# Mutating a minibinder against ATP synthase subunit delta

The target is ATP synthase subunit delta from Gammaproteobacteria.

Target sequence: MSELATLARPYAEAVFKRAKESGSSQEWSDTLAFLSAIMQDESLAAIVNNPRVDQDRLTALLLDICQEQMNGEANNFLKLLIENGRLNIAPQIAELFEKYKAEDEGYVDVDVITAYALTKAEEQSFTTSLKKKLNKKVNINSSIDKSLIGGFLVKAGDSVIDGSISGQLQQLAKRI

Starting binder: MEFTVEELVDIYLRLLRIYRKVFGLSKEALIKKVYNIFIKKYLKDEVDEETREIFRLIIKRLEEE

Backbone model:
Amino acid sequence: MSELATLARPYAEAVFKRAKESGSSQEWSDTLAFLSAIMQDESLAAIVNNPRVDQDRLTALLLDICQEQMNGEANNFLKLLIENGRLNIAPQIAELFEKYKAEDEGYVDVDVITAYALTKAEEQSFTTSLKKKLNKKVNINSSIDKSLIGGFLVKAGDSVIDGSISGQLQQLAKRI
Amino acid sequence: MEFTVEELVDIYLRLLRIYRKVFGLSKEALIKKVYNIFIKKYLKDEVDEETREIFRLIIKRLEEE
Repeated sequence: MSELATLARPYAEAVFKRAKESGSSQEWSDTLAFLSAIMQDESLAAIVNNPRVDQDRLTALLLDICQEQMNGEANNFLKLLIENGRLNIAPQIAELFEKYKAEDEGYVDVDVITAYALTKAEEQSFTTSLKKKLNKKVNINSSIDKSLIGGFLVKAGDSVIDGSISGQLQQLAKRI
Repeated sequence: MEFTVEELVDIYLRLLRIYRKVFGLSKEALIKKVYNIFIKKYLKDEVDEETREIFRLIIKRLEEE
């Protein structure tokens, strides 16, 4: 067991939990990839690991570069890593984060409830759109509920997409 | 430990090249990013003579690539 991986696990778990809660997994992947790449550069890693380097100066340099791609939480995470002397384990944090992301990107069960049976073309269009929106493979469970006021209802985990007449009326209201 | 102007320029350039590769920026977009960093520092009253020289050299080096 890597000593660095043991140190990285709490950070990767915390970041992954936050990424899931905010729907920002890709943004966090990109951020961690950048930090990992910094630590893979020999010259930059030497600077980061040098205890004589002023931590405030190092933080300022990195934030200068990173602010456009990093939200406030990511900036705070970077500051935390520098303050705790943990920026050197960014590659291990990134690796664990990608492992958790891959495990989470398994199939999502999606319940599609329609007033009428979907055609094959409609089902394929749904699958394609949902896969892009959720960034996951989908396992579609279709059923018919004739009590729907037209359209369809899609449940994917905690997300609900309402294509019923009620949803259509709400879209009409936005135009007014 | 203090960094010379040349050392800071080198550090910034290494970071910027990694950033460009990771985020897929054009050379022009990267140079614009450097101007935006400088502008943000200027608006925060964080630009002294050393900072002006550092960013001048960074931009010069990126334009030569």

The structures and changes in binding described here are all predicted, and none is measured.

## I18F and F23R

With I18F and F23R in the binder's first helix, computed binding falls sharply. The larger ring at 18 reaches the target's Leu44 but gives up Phe34. Arg23 forms a salt bridge with the target's Asp30, abandoning Phe34 and Gln69. Meanwhile, the binder's Arg14 loses its salt bridge to the target's Asp41. Together the mutations may trade away too much nonpolar contact, and the starting design remains the running best.

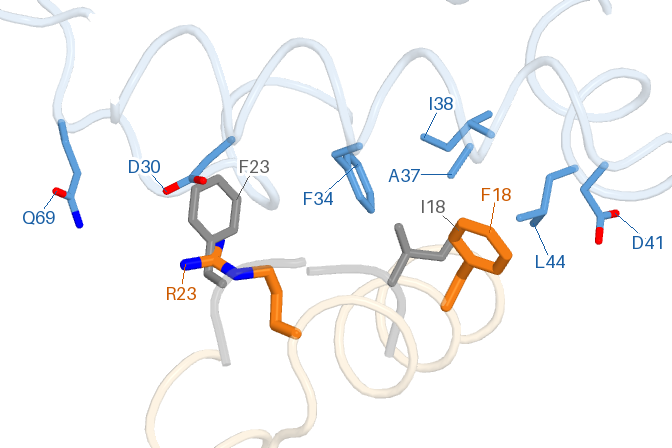
I18F and F23R near the target's Asp30, Phe34, Ile38 and Leu44, with old side chains in gray, new ones in orange and target residues in blue. The close-ups each come from a single predicted structure, whose polar contacts are dashed; the text counts only contacts that most of the models share.

## F3D and Y19F

This mutant carries F3D and Y19F, and computed binding goes down. Phe3, in the binder's opening loop, rests against the target's Val53, whereas the short, charged aspartate only grazes Arg57. In the first helix, Phe19 keeps tyrosine's neighbors on the target but lacks the hydroxyl that hydrogen-bonds to Gln69. Either loss could matter, and neither mutation is kept.

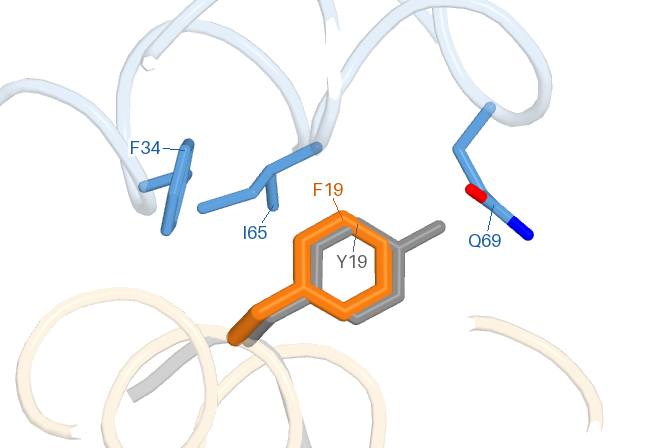
Y19F with the target's Phe34, Ile65 and Gln69.

## Y12L, R14H and I37K

Combining Y12L, R14H and I37K sends computed binding far down. The mutant cannot be placed reliably on the target, so only the old contacts offer clues. The binder's Tyr12 and Ile37, on different helices, both lie against the target's Asp64 and Ile65, with Tyr12 hydrogen-bonding to Asp64. Its Arg14 pairs with the target's Asp41. Disturbing all three probably removes too much support.

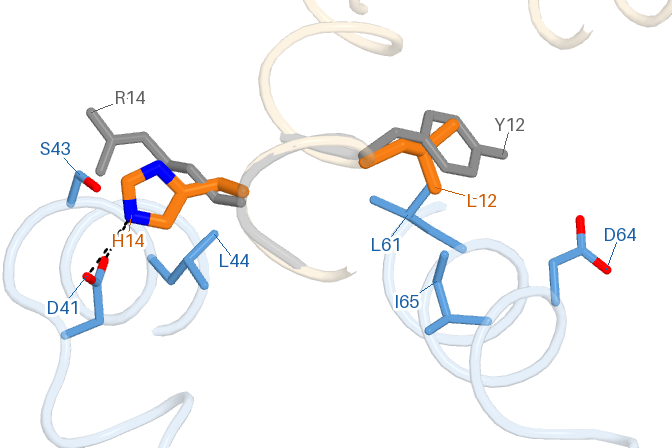
R14H and Y12L with the target's Asp41, Ser43, Leu61, Asp64 and Ile65.

## I11F and R14Q

Computed binding drops with I11F and R14Q, both in the first helix. The binder's Ile11 touches the target's Ile47, and phenylalanine extends that contact to Leu44, Leu58 and Leu61. Gln14 still hydrogen-bonds to the target's Ser43 but, being neutral, cannot form a salt bridge with Asp41. The lost charge pair may outweigh the added nonpolar contact. The starting design stays.

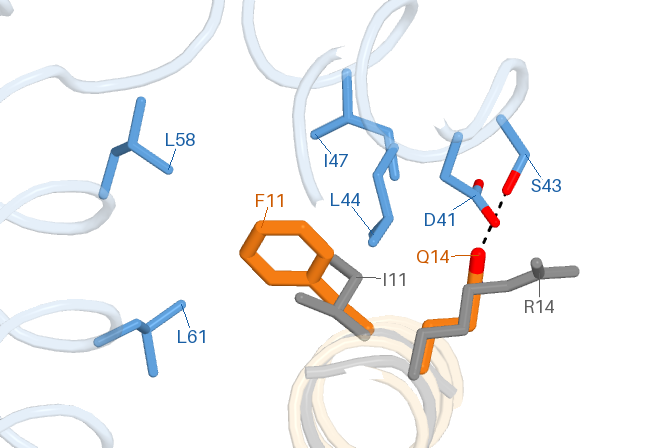
I11F and R14Q with the target's Asp41, Ser43, Ile47, Leu58 and Leu61.

## R14F, L15S and Y19G

R14F, L15S and Y19G together bring a steep fall in computed binding, and the model finds no dependable arrangement for the complex. The binder's Leu15 normally sits among the target's Ile38, Leu44, Leu62 and Ile65, an oily pocket ill suited to a small, polar serine. Glycine removes the side chain at 19 and tends to weaken helices, while phenylalanine erases the charge at 14. Any of these could contribute.

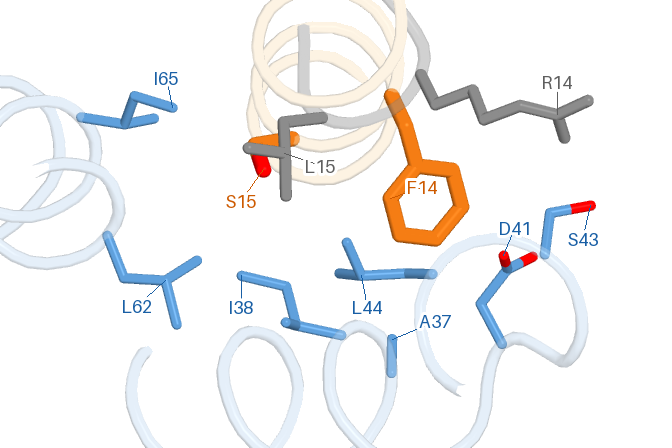
L15S and R14F with the target's Ile38, Asp41, Leu44, Leu62 and Ile65.

## Y19W and K40R

With Y19W and K40R, computed binding goes up. Tryptophan gives up tyrosine's hydrogen bond to the target's Gln69, but stays against Phe34, Ile65 and Gln69 and also reaches Cys66. In the binder's second helix, Lys40 only brushes the target. Arginine, with its broad charged tip, forms a salt bridge with the target's Glu68 and a hydrogen bond to the backbone of Asp64. Either mutation could drive the gain, and both enter the new running best.

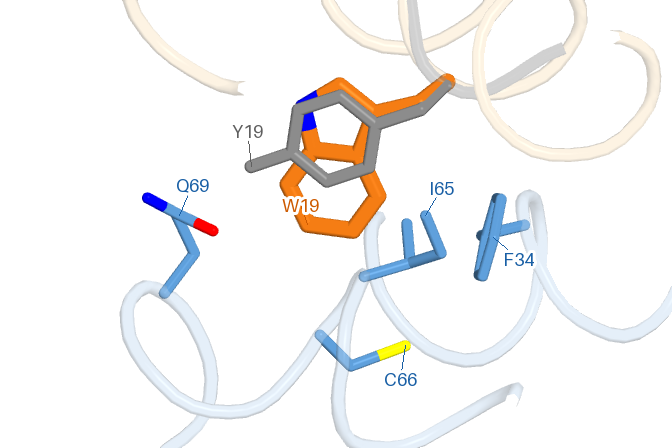
Y19W with the target's Phe34, Ile65, Cys66 and Gln69.

## R14I and I18F

Pairing R14I with I18F lowers computed binding by a wide margin. Ile14 touches the target's Leu44 and Ile47 but can bond with neither Asp41 nor Ser43. Phe18 keeps isoleucine's partners and spreads onto the target's Asp41 and Leu44, while the binder's Leu15 loses Leu44. This suggests crowding, along with a carboxylate left facing nonpolar side chains. The running best is unchanged.

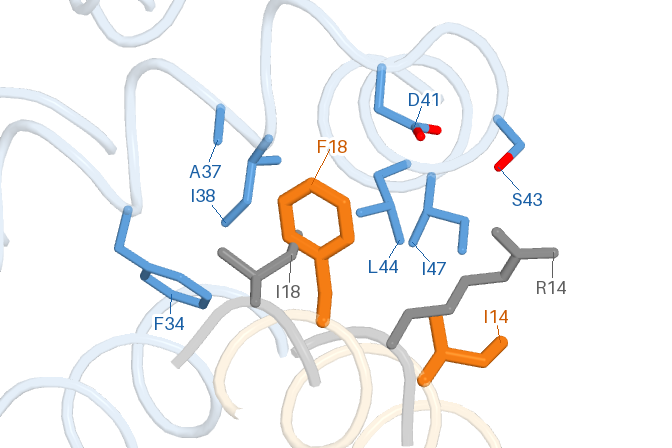
I18F and R14I with the target's Phe34, Ile38, Asp41, Ser43 and Leu44.

## L8I, R40K and K41R

The mutations L8I, R40K and K41R reduce computed binding. In the first helix, Leu8 leans on the target's Leu61, which the differently branched isoleucine hardly reaches. Returning to lysine at 40 removes the bonds to the target's Glu68 and Asp64 backbone, while Arg41 preserves the neighboring salt bridge to Asp64. The result fits a useful role for the binder's Arg40 without isolating it, and the mutant is dropped.

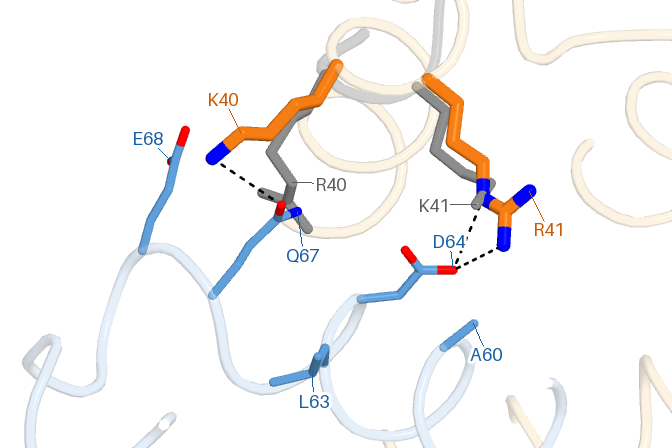
R40K and K41R with the target's Asp64, Gln67 and Glu68.

## L8Y and R14A

Computed binding goes down heavily with L8Y and R14A. Tyr8 keeps the contact with the target's Leu61 and adds Arg57. Ala14 still touches the target's Leu44, but a methyl group offers nothing to Asp41 or Ser43. Losing those polar bonds seems the likelier cause, although the bulkier tyrosine may share the blame.

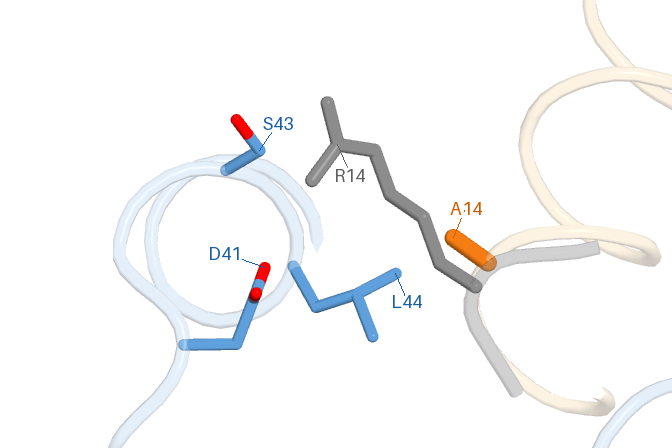
R14A with the target's Asp41, Ser43 and Leu44.

## L15M, I18L and K41R

L15M, I18L and K41R look conservative, yet computed binding plunges. Met15 loses the target's Ile38, and Leu18 shifts from Phe34 toward Asp41 and Leu44. Arg41 retains the salt bridge to the target's Asp64, but the binder's Arg14 no longer hydrogen-bonds to Ser43. This nonpolar patch appears sensitive to shape as well as greasiness. None of the three is carried forward.

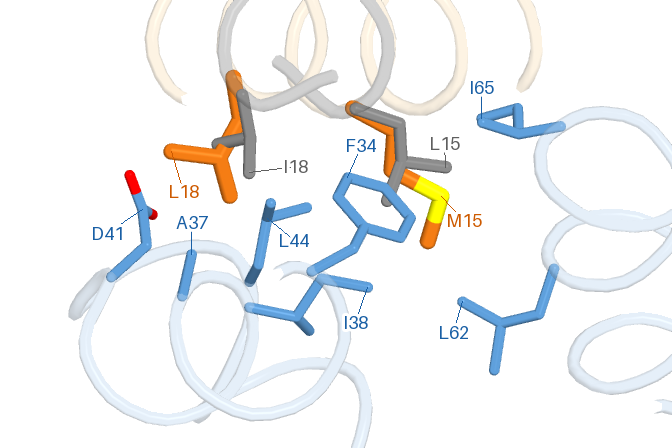
L15M and I18L with the target's Phe34, Ile38, Asp41, Leu44 and Ile65.

## M1T, L15M and R40E

For M1T, L15M and R40E, computed binding declines. At the binder's tip, Thr1 keeps a backbone hydrogen bond to the target's Arg52 and adds one to Asp54. This time Met15 holds all of leucine's partners. Glu40, however, loses arginine's bonds and merely touches the target's Gln67. A negative charge near the target's Asp64 and Glu68 is a plausible cause, and the running best stands.

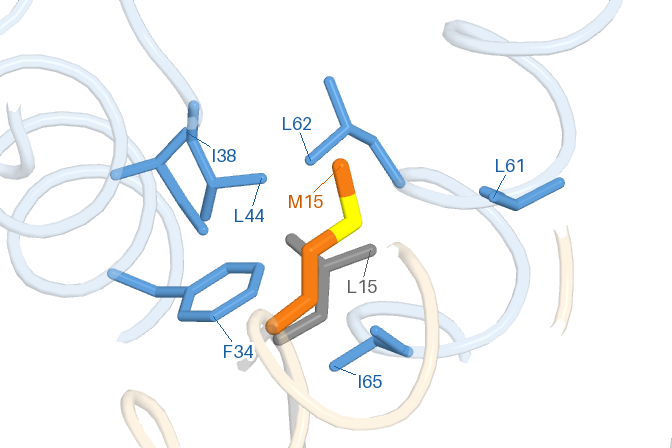
L15M with the target's Ile38, Leu44, Leu62 and Ile65.

## K33E and K41M

Putting K33E and K41M into the second helix causes a large drop in computed binding. Lys33 lies against the target's Ile65 and hydrogen-bonds to its backbone and to Gln69, and glutamate keeps only the Gln69 bond. Met41 loses the salt bridge to the target's Asp64 and finds no lasting replacement. Both mutations make the binder more negative beside an acidic stretch of the target, which probably hurts.

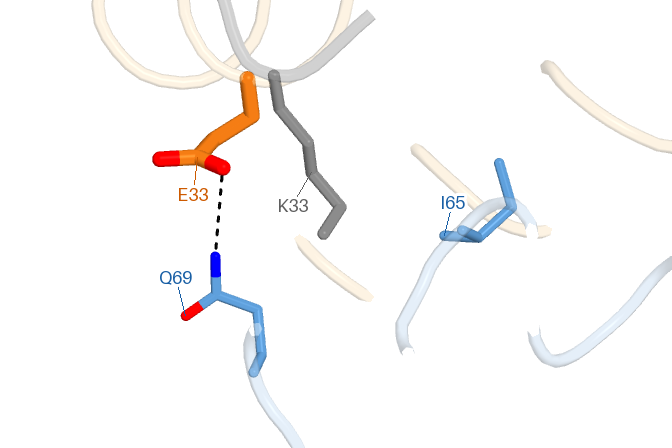
K33E with the target's Ile65 and Gln69.

## R14Q and K33Q

The mutant with R14Q and K33Q has much weaker computed binding. Gln14 hydrogen-bonds to the target's Asp41 in place of the salt bridge and lets go of Ser43. Gln33 loses lysine's hydrogen bonds and only skims the target's Glu68 and Gln69. Glutamine's neutral amide seems a poor substitute in at least one of these places, so neither is kept.

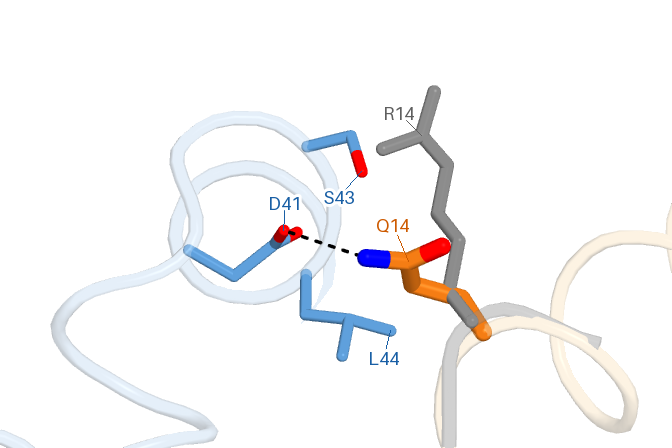
R14Q with the target's Asp41, Ser43 and Leu44.

## M1S, W19L and K33A

Computed binding rises with M1S, W19L and K33A. Ser1 releases the target's Arg52. Leu19 gives up Cys66 but still meets Phe34, Ile65 and Gln69, and Ala33 trades lysine's hydrogen bonds for contact with Glu68. Nearby, the binder's Val22, Phe23 and Leu25 gain contacts with the target's Asp30, Phe34 and Gln69, respectively.

Smaller side chains may let this end of the binder settle closer, though no single mutation can be credited. Lys33 is evidently dispensable in this combination. All three mutations join the running best.

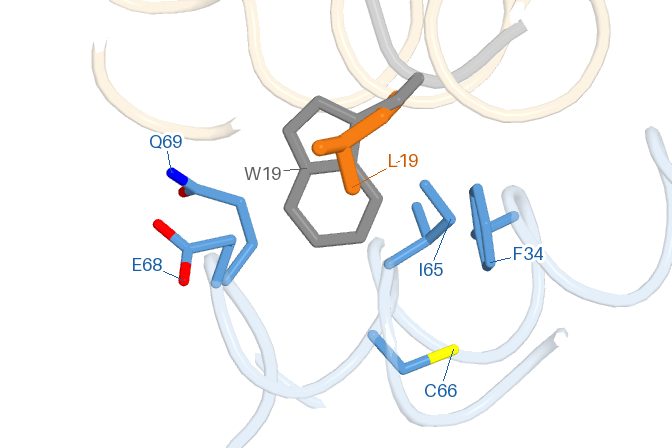
W19L with the target's Phe34, Ile65, Cys66 and Gln69.

## R14L, I18M and R40Y

With R14L, I18M and R40Y, computed binding goes down sharply. Leu14 retains only the target's Leu44, and Met18 moves off Ile38 toward Asp41 and Leu44. Tyr40 touches the target's Gln67 but makes none of arginine's polar bonds. Losing the salt bridges to both Asp41 and Glu68 on the target probably explains much of the fall, and the mutant is set aside.

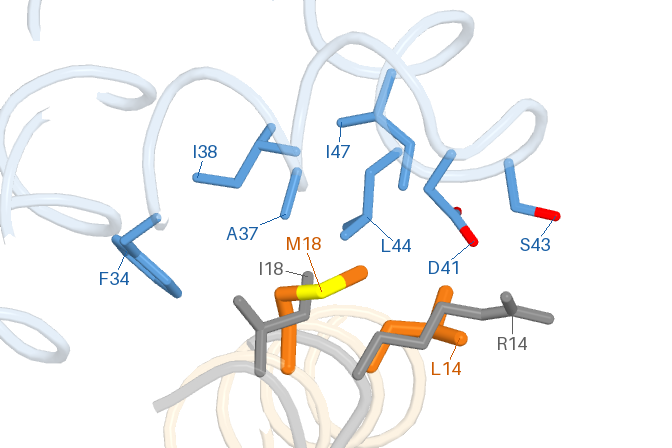
I18M and R14L with the target's Phe34, Ile38, Asp41, Ser43 and Leu44.

## The final design

The best design overall differs from the start by M1S, Y19L, K33A and K40R. Its computed binding is far stronger, and its interface is modelled with confidence.

Final binder: SEFTVEELVDIYLRLLRILRKVFGLSKEALIKAVYNIFIRKYLKDEVDEETREIFRLIIKRLEEE

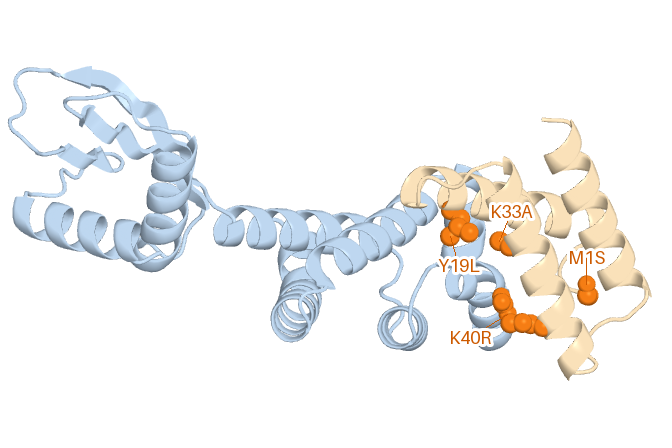
The final complex, with the target in pale blue, the binder in pale orange and side chains that differ from the start as orange spheres.

## What this target wants

The predictions favor a closely fitted nonpolar face on the binder's first helix. Leu15 and Ile18 cover the target's patch around Phe34, Ile38, Leu44 and Ile65, supported by the binder's Leu8, Ile11, Tyr12, Val22 and Phe23, with Phe3 and Ile37 on the flanks. Every mutant that replaces Leu15 or Ile18 loses computed binding, even with similar side chains. Position 19 accepts tryptophan or leucine, so hydrophobic contact appears to matter more there than a hydrogen bond.

Around that core, they favor positive charges facing the target's acids: the binder's Arg14 with Asp41, Lys41 with Asp64 and Arg40 with Glu68. No mutant lacking Arg14 holds its computed binding. Binder positions 1 and 33, by contrast, can be small.

The predictions argue against removing those salt bridges, placing acidic side chains opposite the target's Asp64 and Glu68, or adding bulk at binder position 18. Because every mutant combines mutations, these preferences are inferred from patterns across the designs.